The surface of SepF covered by this antibody Fv ran from a helix, across the neighboring strands, to a positively charged loop near the end of the chain. The target was the cell division protein from Euryarchaeota. All structures and outcomes here were computed, with each effect resting on a prediction of the interface rather than a measurement.

Target sequence: MPKWFSKSSEDAGSKLDEYKEIDLSEYEMENDVRMYVKFGKISEINEIPTVKREIFEGNIVIIDISLLKNDEIVMKRLLRELKMIVEDINGDIAGVGENYIVVTPKSIKIDRNKLFGGRI

Starting Fv: VH: QVQLVQSGAEVKKPGASVKVSCKVSGYDFTLQNMHWVRQAPGKGLEWMGGFDQLKGKPIYAQKFQGRVTMTEDTSTDTAYMELSSLRSEDTAVYYCATSNALLIFGIYLGPWGQGTLVTVSS VL: QSVVTQPPSVSAAPGQKVTISCSGSSSNIGKNDVSWYQQLPGTAPKLLIYDDDKRPSGIPDRFSGSKSGTSATLGITGLQTGDEADYYCGTGEGSSNDLVFGGGTKLTVL

Folding the sequences together gives this model.
Amino acid sequence: MPKWFSKSSEDAGSKLDEYKEIDLSEYEMENDVRMYVKFGKISEINEIPTVKREIFEGNIVIIDISLLKNDEIVMKRLLRELKMIVEDINGDIAGVGENYIVVTPKSIKIDRNKLFGGRI
Amino acid sequence: QVQLVQSGAEVKKPGASVKVSCKVSGYDFTLQNMHWVRQAPGKGLEWMGGFDQLKGKPIYAQKFQGRVTMTEDTSTDTAYMELSSLRSEDTAVYYCATSNALLIFGIYLGPWGQGTLVTVSS
Amino acid sequence: QSVVTQPPSVSAAPGQKVTISCSGSSSNIGKNDVSWYQQLPGTAPKLLIYDDDKRPSGIPDRFSGSKSGTSATLGITGLQTGDEADYYCGTGEGSSNDLVFGGGTKLTVL
Repeated sequence: MPKWFSKSSEDAGSKLDEYKEIDLSEYEMENDVRMYVKFGKISEINEIPTVKREIFEGNIVIIDISLLKNDEIVMKRLLRELKMIVEDINGDIAGVGENYIVVTPKSIKIDRNKLFGGRI
Repeated sequence: QVQLVQSGAEVKKPGASVKVSCKVSGYDFTLQNMHWVRQAPGKGLEWMGGFDQLKGKPIYAQKFQGRVTMTEDTSTDTAYMELSSLRSEDTAVYYCATSNALLIFGIYLGPWGQGTLVTVSS
Repeated sequence: QSVVTQPPSVSAAPGQKVTISCSGSSSNIGKNDVSWYQQLPGTAPKLLIYDDDKRPSGIPDRFSGSKSGTSATLGITGLQTGDEADYYCGTGEGSSNDLVFGGGTKLTVL
């Protein structure tokens, strides 16, 4: 029972019918997503451009590095590339736990002050 | 295995600066956060700051903000701590120590350098 | 005084058990993980315990750590004369990367 036509005076009949089988407000809310939090398990360096694209689009990326973390050469390249992305857009980057790196877009910072205790 | 080797002891006058070095071997320098901790004679450990490797920026303890500079040279795997406007109260052993750069929670320090005695006397 | 406190000294005989306390607040021990360090005379500190209760490789299991609320405890059993040292707890003050140490505890083995 959707509708989109809410207030136009072309509500010509001067009243919305039982409109609205189509709920336009639900449609607008889905289209009003401002950002996503994206997850990926990186297996090779050639996946970094995907991370860069997501960050440039304004999304937060959480990267599982468990497949790569014990290879120092690969990790050094990964970290260098991610730092460059963050510097280019003035975002933020941090490791969380042993297996995750969080990368954020412009104006979003990772707070090092935990909300409450417990191991992460 | 992993070794942190610091520069030798220094004697300074009040008002001078000192720059202590810490060379890392046996570890990938870019995967470590370097911290600096000092210990005055007969006193406890005092954290001065650390270098956040992922952000490429230091974080200083509030007490030392404005007097301390922490830098790194990745071509030589060497970290530096410079303390300016020295006073007699800055006489201490200065240690470098590493933490895992991928941890922002559960931070702990080790291994440690051998320490550098800095004596400030007139 | 340190915002995280330890007794200035403790003592026990060889073979005995001793505990060393580390008392803080909700802004430090209550929310951040605790580590413990041993400093033998004339040497650099050495990590004994991390993540409240974990031992790095090479540390014998007679060293143990625990945490309850805003207090942490280092336990040492089977005391040896070589355990005579200064012991420090460490944690974050507020932010996890703003490190703070306890004032230190001198252990004497009599």

Heavy- and light-chain residues carry the prefixes H: and L:, target residues have none, and numbering is sequential along each chain. At the start, the heavy chain laid nonpolar side chains against L79, I101 and the strand from A94 to V96, while the light chain met R112, N113, K114 and R119. Each candidate was built on the template, meaning the best design so far, and compared with it.

The candidate bearing H:Y27F and H:L102K was predicted to underperform the template by a wide margin. H:Y27 in CDR-H1 had only grazed E72, whereas H:L102 in CDR-H3 had packed against L79 and I101. No reliable pose emerged. A charge among those nonpolar groups could be costly, but the pairing left neither replacement individually accountable.

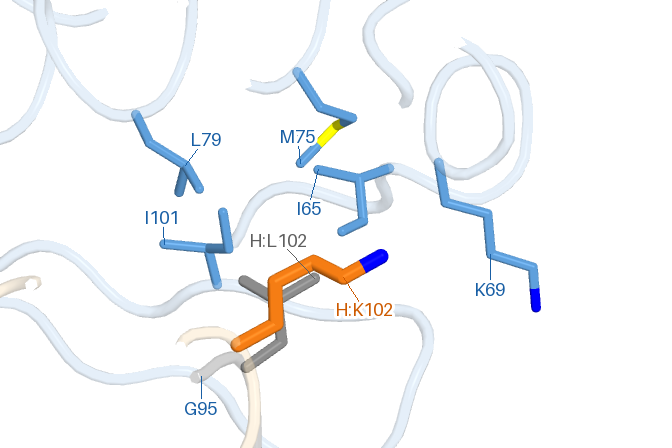
H:L102K near target I65, L79 and I101, with the old side chain in gray, the new one in orange and target residues in blue. These views use one predicted model apiece and draw its polar contacts as dashes; the text follows the consensus of the predictions, so the two can differ.

H:L54F was classed as sharply lowering predicted affinity. This CDR-H2 leucine had rested on L79 and A94, between helix and strand, and with phenylalanine the complex could not be modelled confidently. Both side chains are hydrophobic, so the ring's size or shape may have been the difficulty.

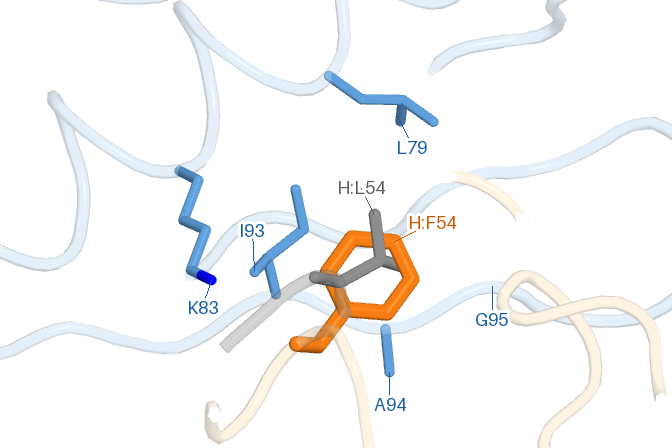
H:L54F beside target L79, I93 and A94.

The variant combining H:L102K with L:D51T was expected to bind far less tightly than the template. Lysine again displaced the leucine on L79 and I101, while the CDR-L2 replacement altered a residue whose backbone had hydrogen-bonded to R119. The pose was uncertain. Lysine, common to both pairings, was the natural suspect, though it was never tried alone.

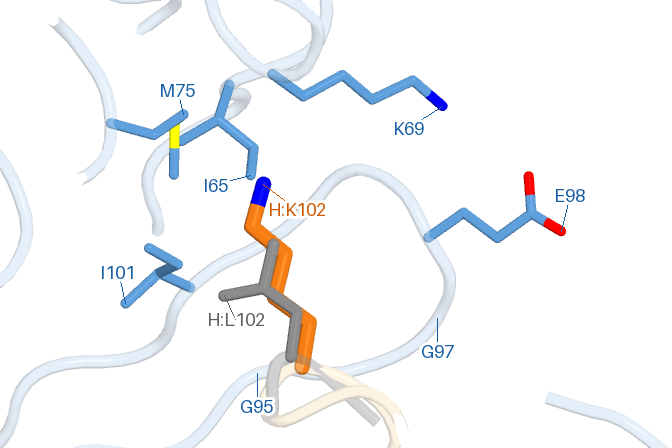
H:L102K laid onto the earlier design's pose, near target I65, K69 and I101.

H:L54Q seemed to hurt predicted binding badly. Glutamine put a polar amide where leucine had covered L79 and A94, and no dependable pose resulted. An amide probably made a poor partner for that greasy patch.

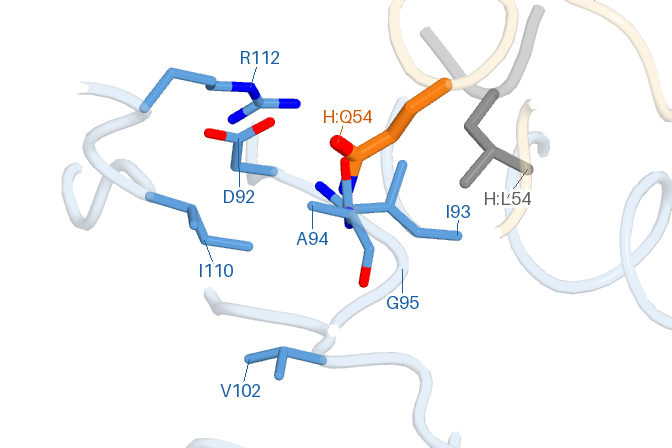
H:L54Q laid onto the earlier design's pose, near target I93, A94 and G95.

The binder bearing H:L102Q fell far behind the template in the predictions. It too lacked a trustworthy pose, and this time the replacement stood alone. Even a neutral polar group was apparently no substitute for leucine against L79 and I101.

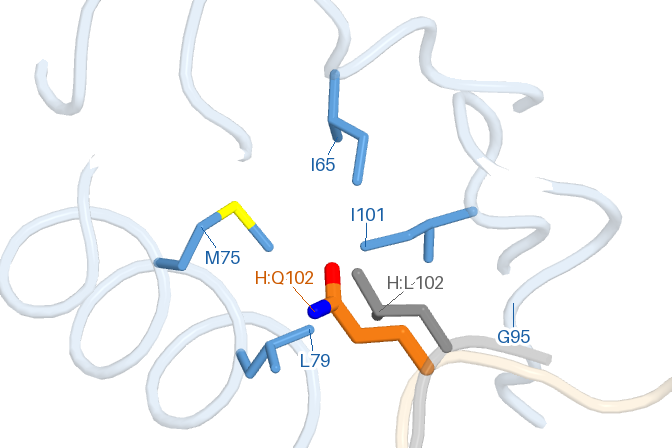
H:L102Q among target I65, L79 and I101.

The pair H:G56Q and H:L103F was rated as strongly reducing modelled affinity. H:G56 in CDR-H2 had no consistent target contact, and H:L103 in CDR-H3 only brushed G95 and G97. Those slight contacts did not explain why the pose became uncertain. Lost glycine flexibility or crowding by the ring were both possible.

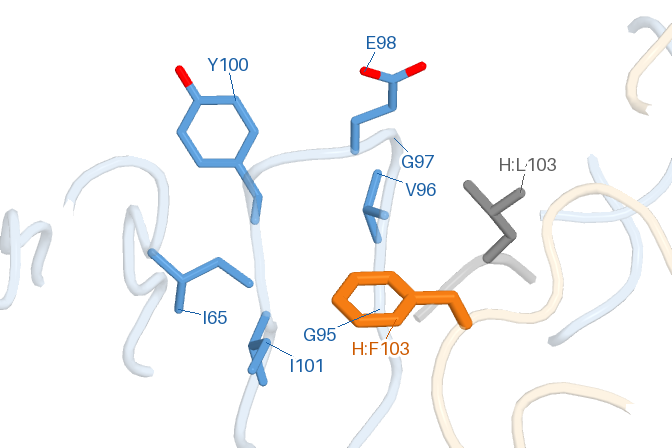
H:L103F near target G95, G97 and E98.

The L:S95M variant was predicted to bind less tightly than the template. The CDR-L3 serine had packed against R112, but methionine merely skimmed N113. The backbone hydrogen bond between L:S96 and R112 disappeared, as did H:L31's packing on E72. The longer side chain may have disturbed the loop's close approach to the arginine.

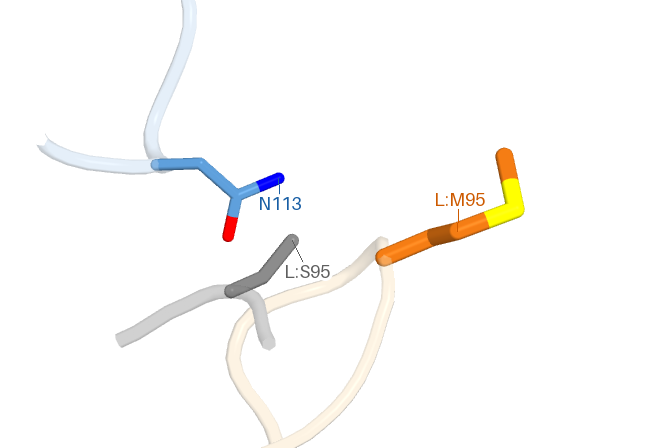
L:S95M near target N113, with the old binder laid onto the new pose.

H:L54E appeared very damaging to predicted binding. It brought a carboxylate to leucine's place against L79 and A94 and gave no convincing pose. With aromatic, polar and acidic replacements all faring poorly, the site seemed to need both leucine's shape and its nonpolar character.

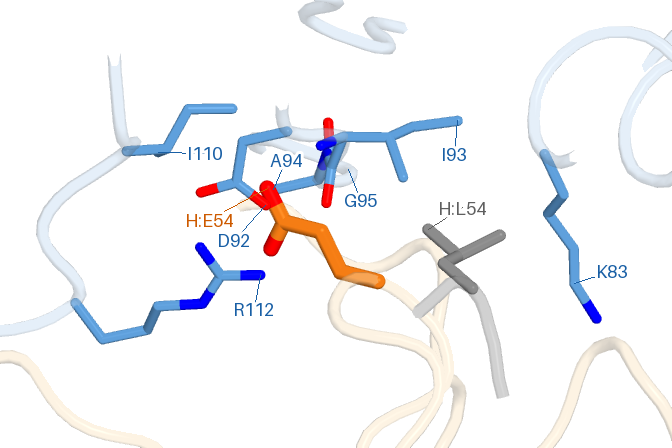
H:L54E laid onto the earlier design's pose, near target K83, D92 and A94.

The binder bearing L:S96R performed about like the template in the model. Arginine lost serine's backbone hydrogen bond to R112 and made only glancing contact. Elsewhere, H:L102 traded L79 for I65, H:K55 bonded to the I93 backbone, and L:K31 reached F116, while H:L31 and L:S95 lost their packing. Gains and losses may have cancelled, and the starting design remained the template.

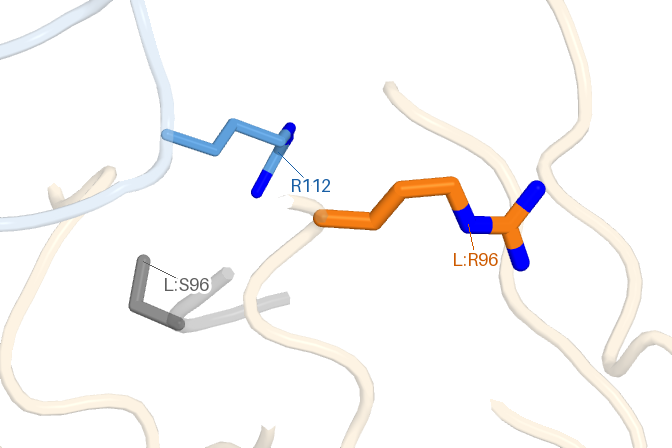
L:S96R near target R112, with the old binder laid onto the new pose.

H:T30V was classed as enhancing predicted affinity. Threonine in CDR-H1 had scarcely reached K76 on the helix, whereas valine packed against it. Exchanging a hydroxyl for a methyl keeps the branched shape and plausibly suited the hydrocarbon stem of the lysine. L:D52 also gained a salt bridge to R119, although H:L31 lost its packing on E72. This candidate became the template.

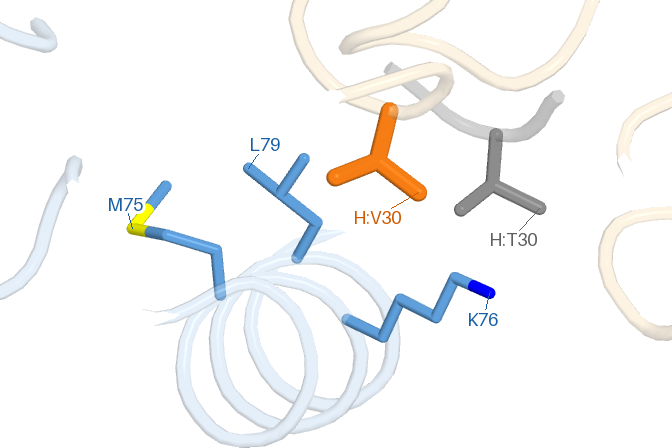
H:T30V beside target M75, K76 and L79.

The L:D51Y variant was expected to bind about as well as that template. The backbone hydrogen bond to R119 survived, as one independent of the side chain might, and tyrosine added packing against the arginine. H:L103 gained contact with E98, but the L:D52 salt bridge vanished. The exchange looked roughly even and was not carried forward.

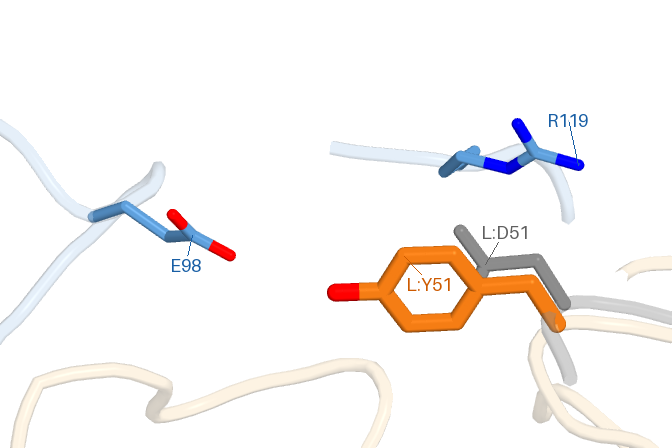
L:D51Y with target R119 and E98.

Together, H:L102V and L:N97S seemed to hurt predicted binding severely. In this template H:L102 packed on I65 and I101, and the shorter valine retained only I65. In CDR-L3, serine hardly reached R112, against which asparagine had packed. The L:D52 salt bridge was lost too. Shortening apparently thinned both contacts, though their separate costs were unknown.

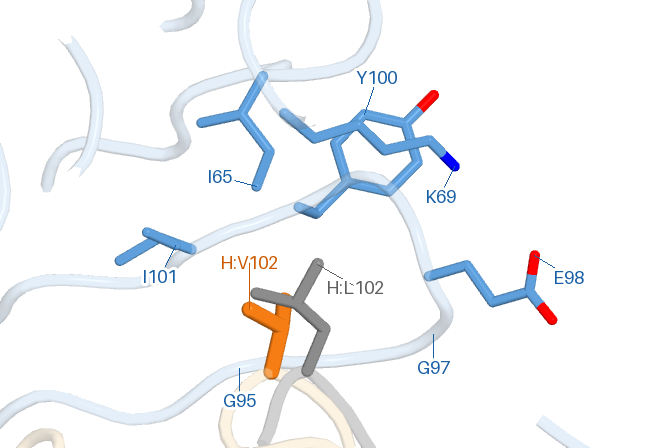
H:L102V near target I65 and I101.

The candidate bearing H:L54F and L:G94M was computed to do much worse than the template. Phenylalanine kept leucine's contacts with L79, I93 and A94 and added G95 and I101. Methionine in CDR-L3 packed on N113, which glycine had only brushed, along with R112. However, the H:I104 backbone bond to G95, the L:K31 bond to N113 and the L:D52 salt bridge all disappeared. Added bulk may have pushed established partners apart, consistent with the earlier result for H:L54F alone.

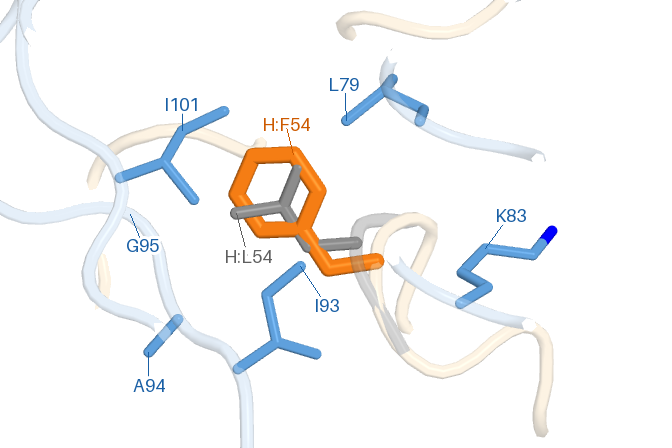
H:L54F among target L79, I93, A94, G95 and I101.

H:D28I was rated as raising modelled affinity. The CDR-H1 aspartate had sat near E72, pairing like charges, while isoleucine packed against both E72 and N70. Relief of repulsion and better packing probably each helped. H:L102 also gained a backbone hydrogen bond to E98 and H:L103 packed on that residue, although L:D52 lost its salt bridge. The replacement joined H:T30V in the template.

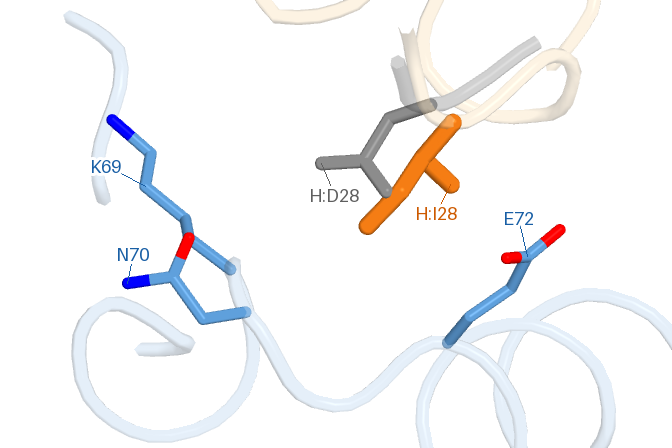
H:D28I near target K69, N70 and E72.

The variant with H:K55R and H:N100S was predicted to bind more tightly than the template. Arginine in CDR-H2 preserved lysine's salt bridge to D92, gave up packing on I93 and hydrogen-bonded to the I110 backbone. It also packed against R112 despite the continuing like charge, as flat guanidinium groups can. In CDR-H3, serine hydrogen-bonded to E98, which asparagine had only grazed. H:L102 added a backbone bond to G97, and H:L103 packed there. Both replacements were kept, though their contributions could not be separated.

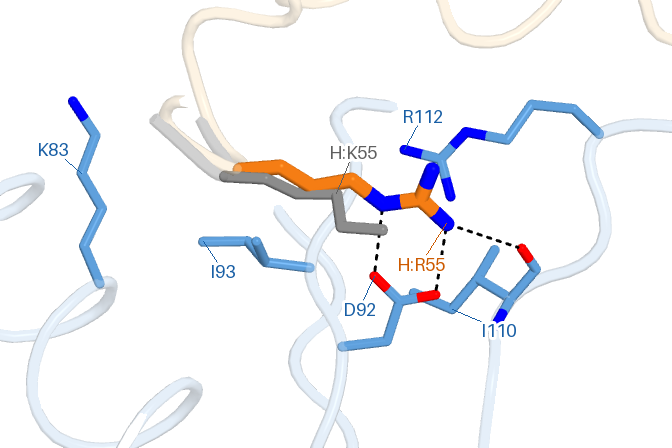
H:K55R near target D92, I110 and R112.

That candidate was the best overall, carrying H:D28I, H:T30V, H:K55R and H:N100S with an unchanged light chain. It had a confidently modelled interface and was predicted to be far better than the start.

Final Fv: VH: QVQLVQSGAEVKKPGASVKVSCKVSGYIFVLQNMHWVRQAPGKGLEWMGGFDQLRGKPIYAQKFQGRVTMTEDTSTDTAYMELSSLRSEDTAVYYCATSSALLIFGIYLGPWGQGTLVTVSS VL: QSVVTQPPSVSAAPGQKVTISCSGSSSNIGKNDVSWYQQLPGTAPKLLIYDDDKRPSGIPDRFSGSKSGTSATLGITGLQTGDEADYYCGTGEGSSNDLVFGGGTKLTVL

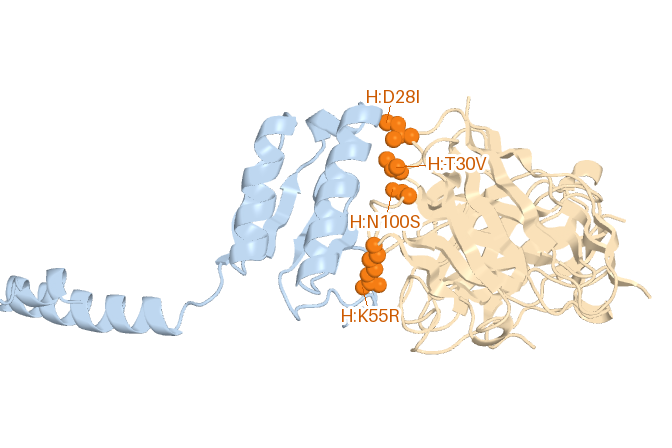
The whole final complex, with the target in pale blue, the binder in pale orange and side chains differing from the start as orange spheres.

For this face of SepF, the predictions favored leucine at H:54 against L79, I93 and A94, and at H:102 against I65 and I101. Around them, H:L102 and H:I104 paired their backbones with the stretch from G95 to E98, and H:F105 covered R112, K114 and I120. The helix side preferred branched nonpolar residues at H:28 and H:30. Arginine at H:55 facing D92 and serine at H:100 facing E98 were favored as a pair. The basic loop was met by acidic H:D52 at R112 and L:D53 at R119, with compact CDR-L3 residues close against R112.

The predictions argued against polar or charged side chains at H:54 and H:102, an aromatic ring at H:54, an acid at H:28 beside E72, and extra bulk at L:95. Added packing was a poor bargain when it came at the cost of established hydrogen bonds.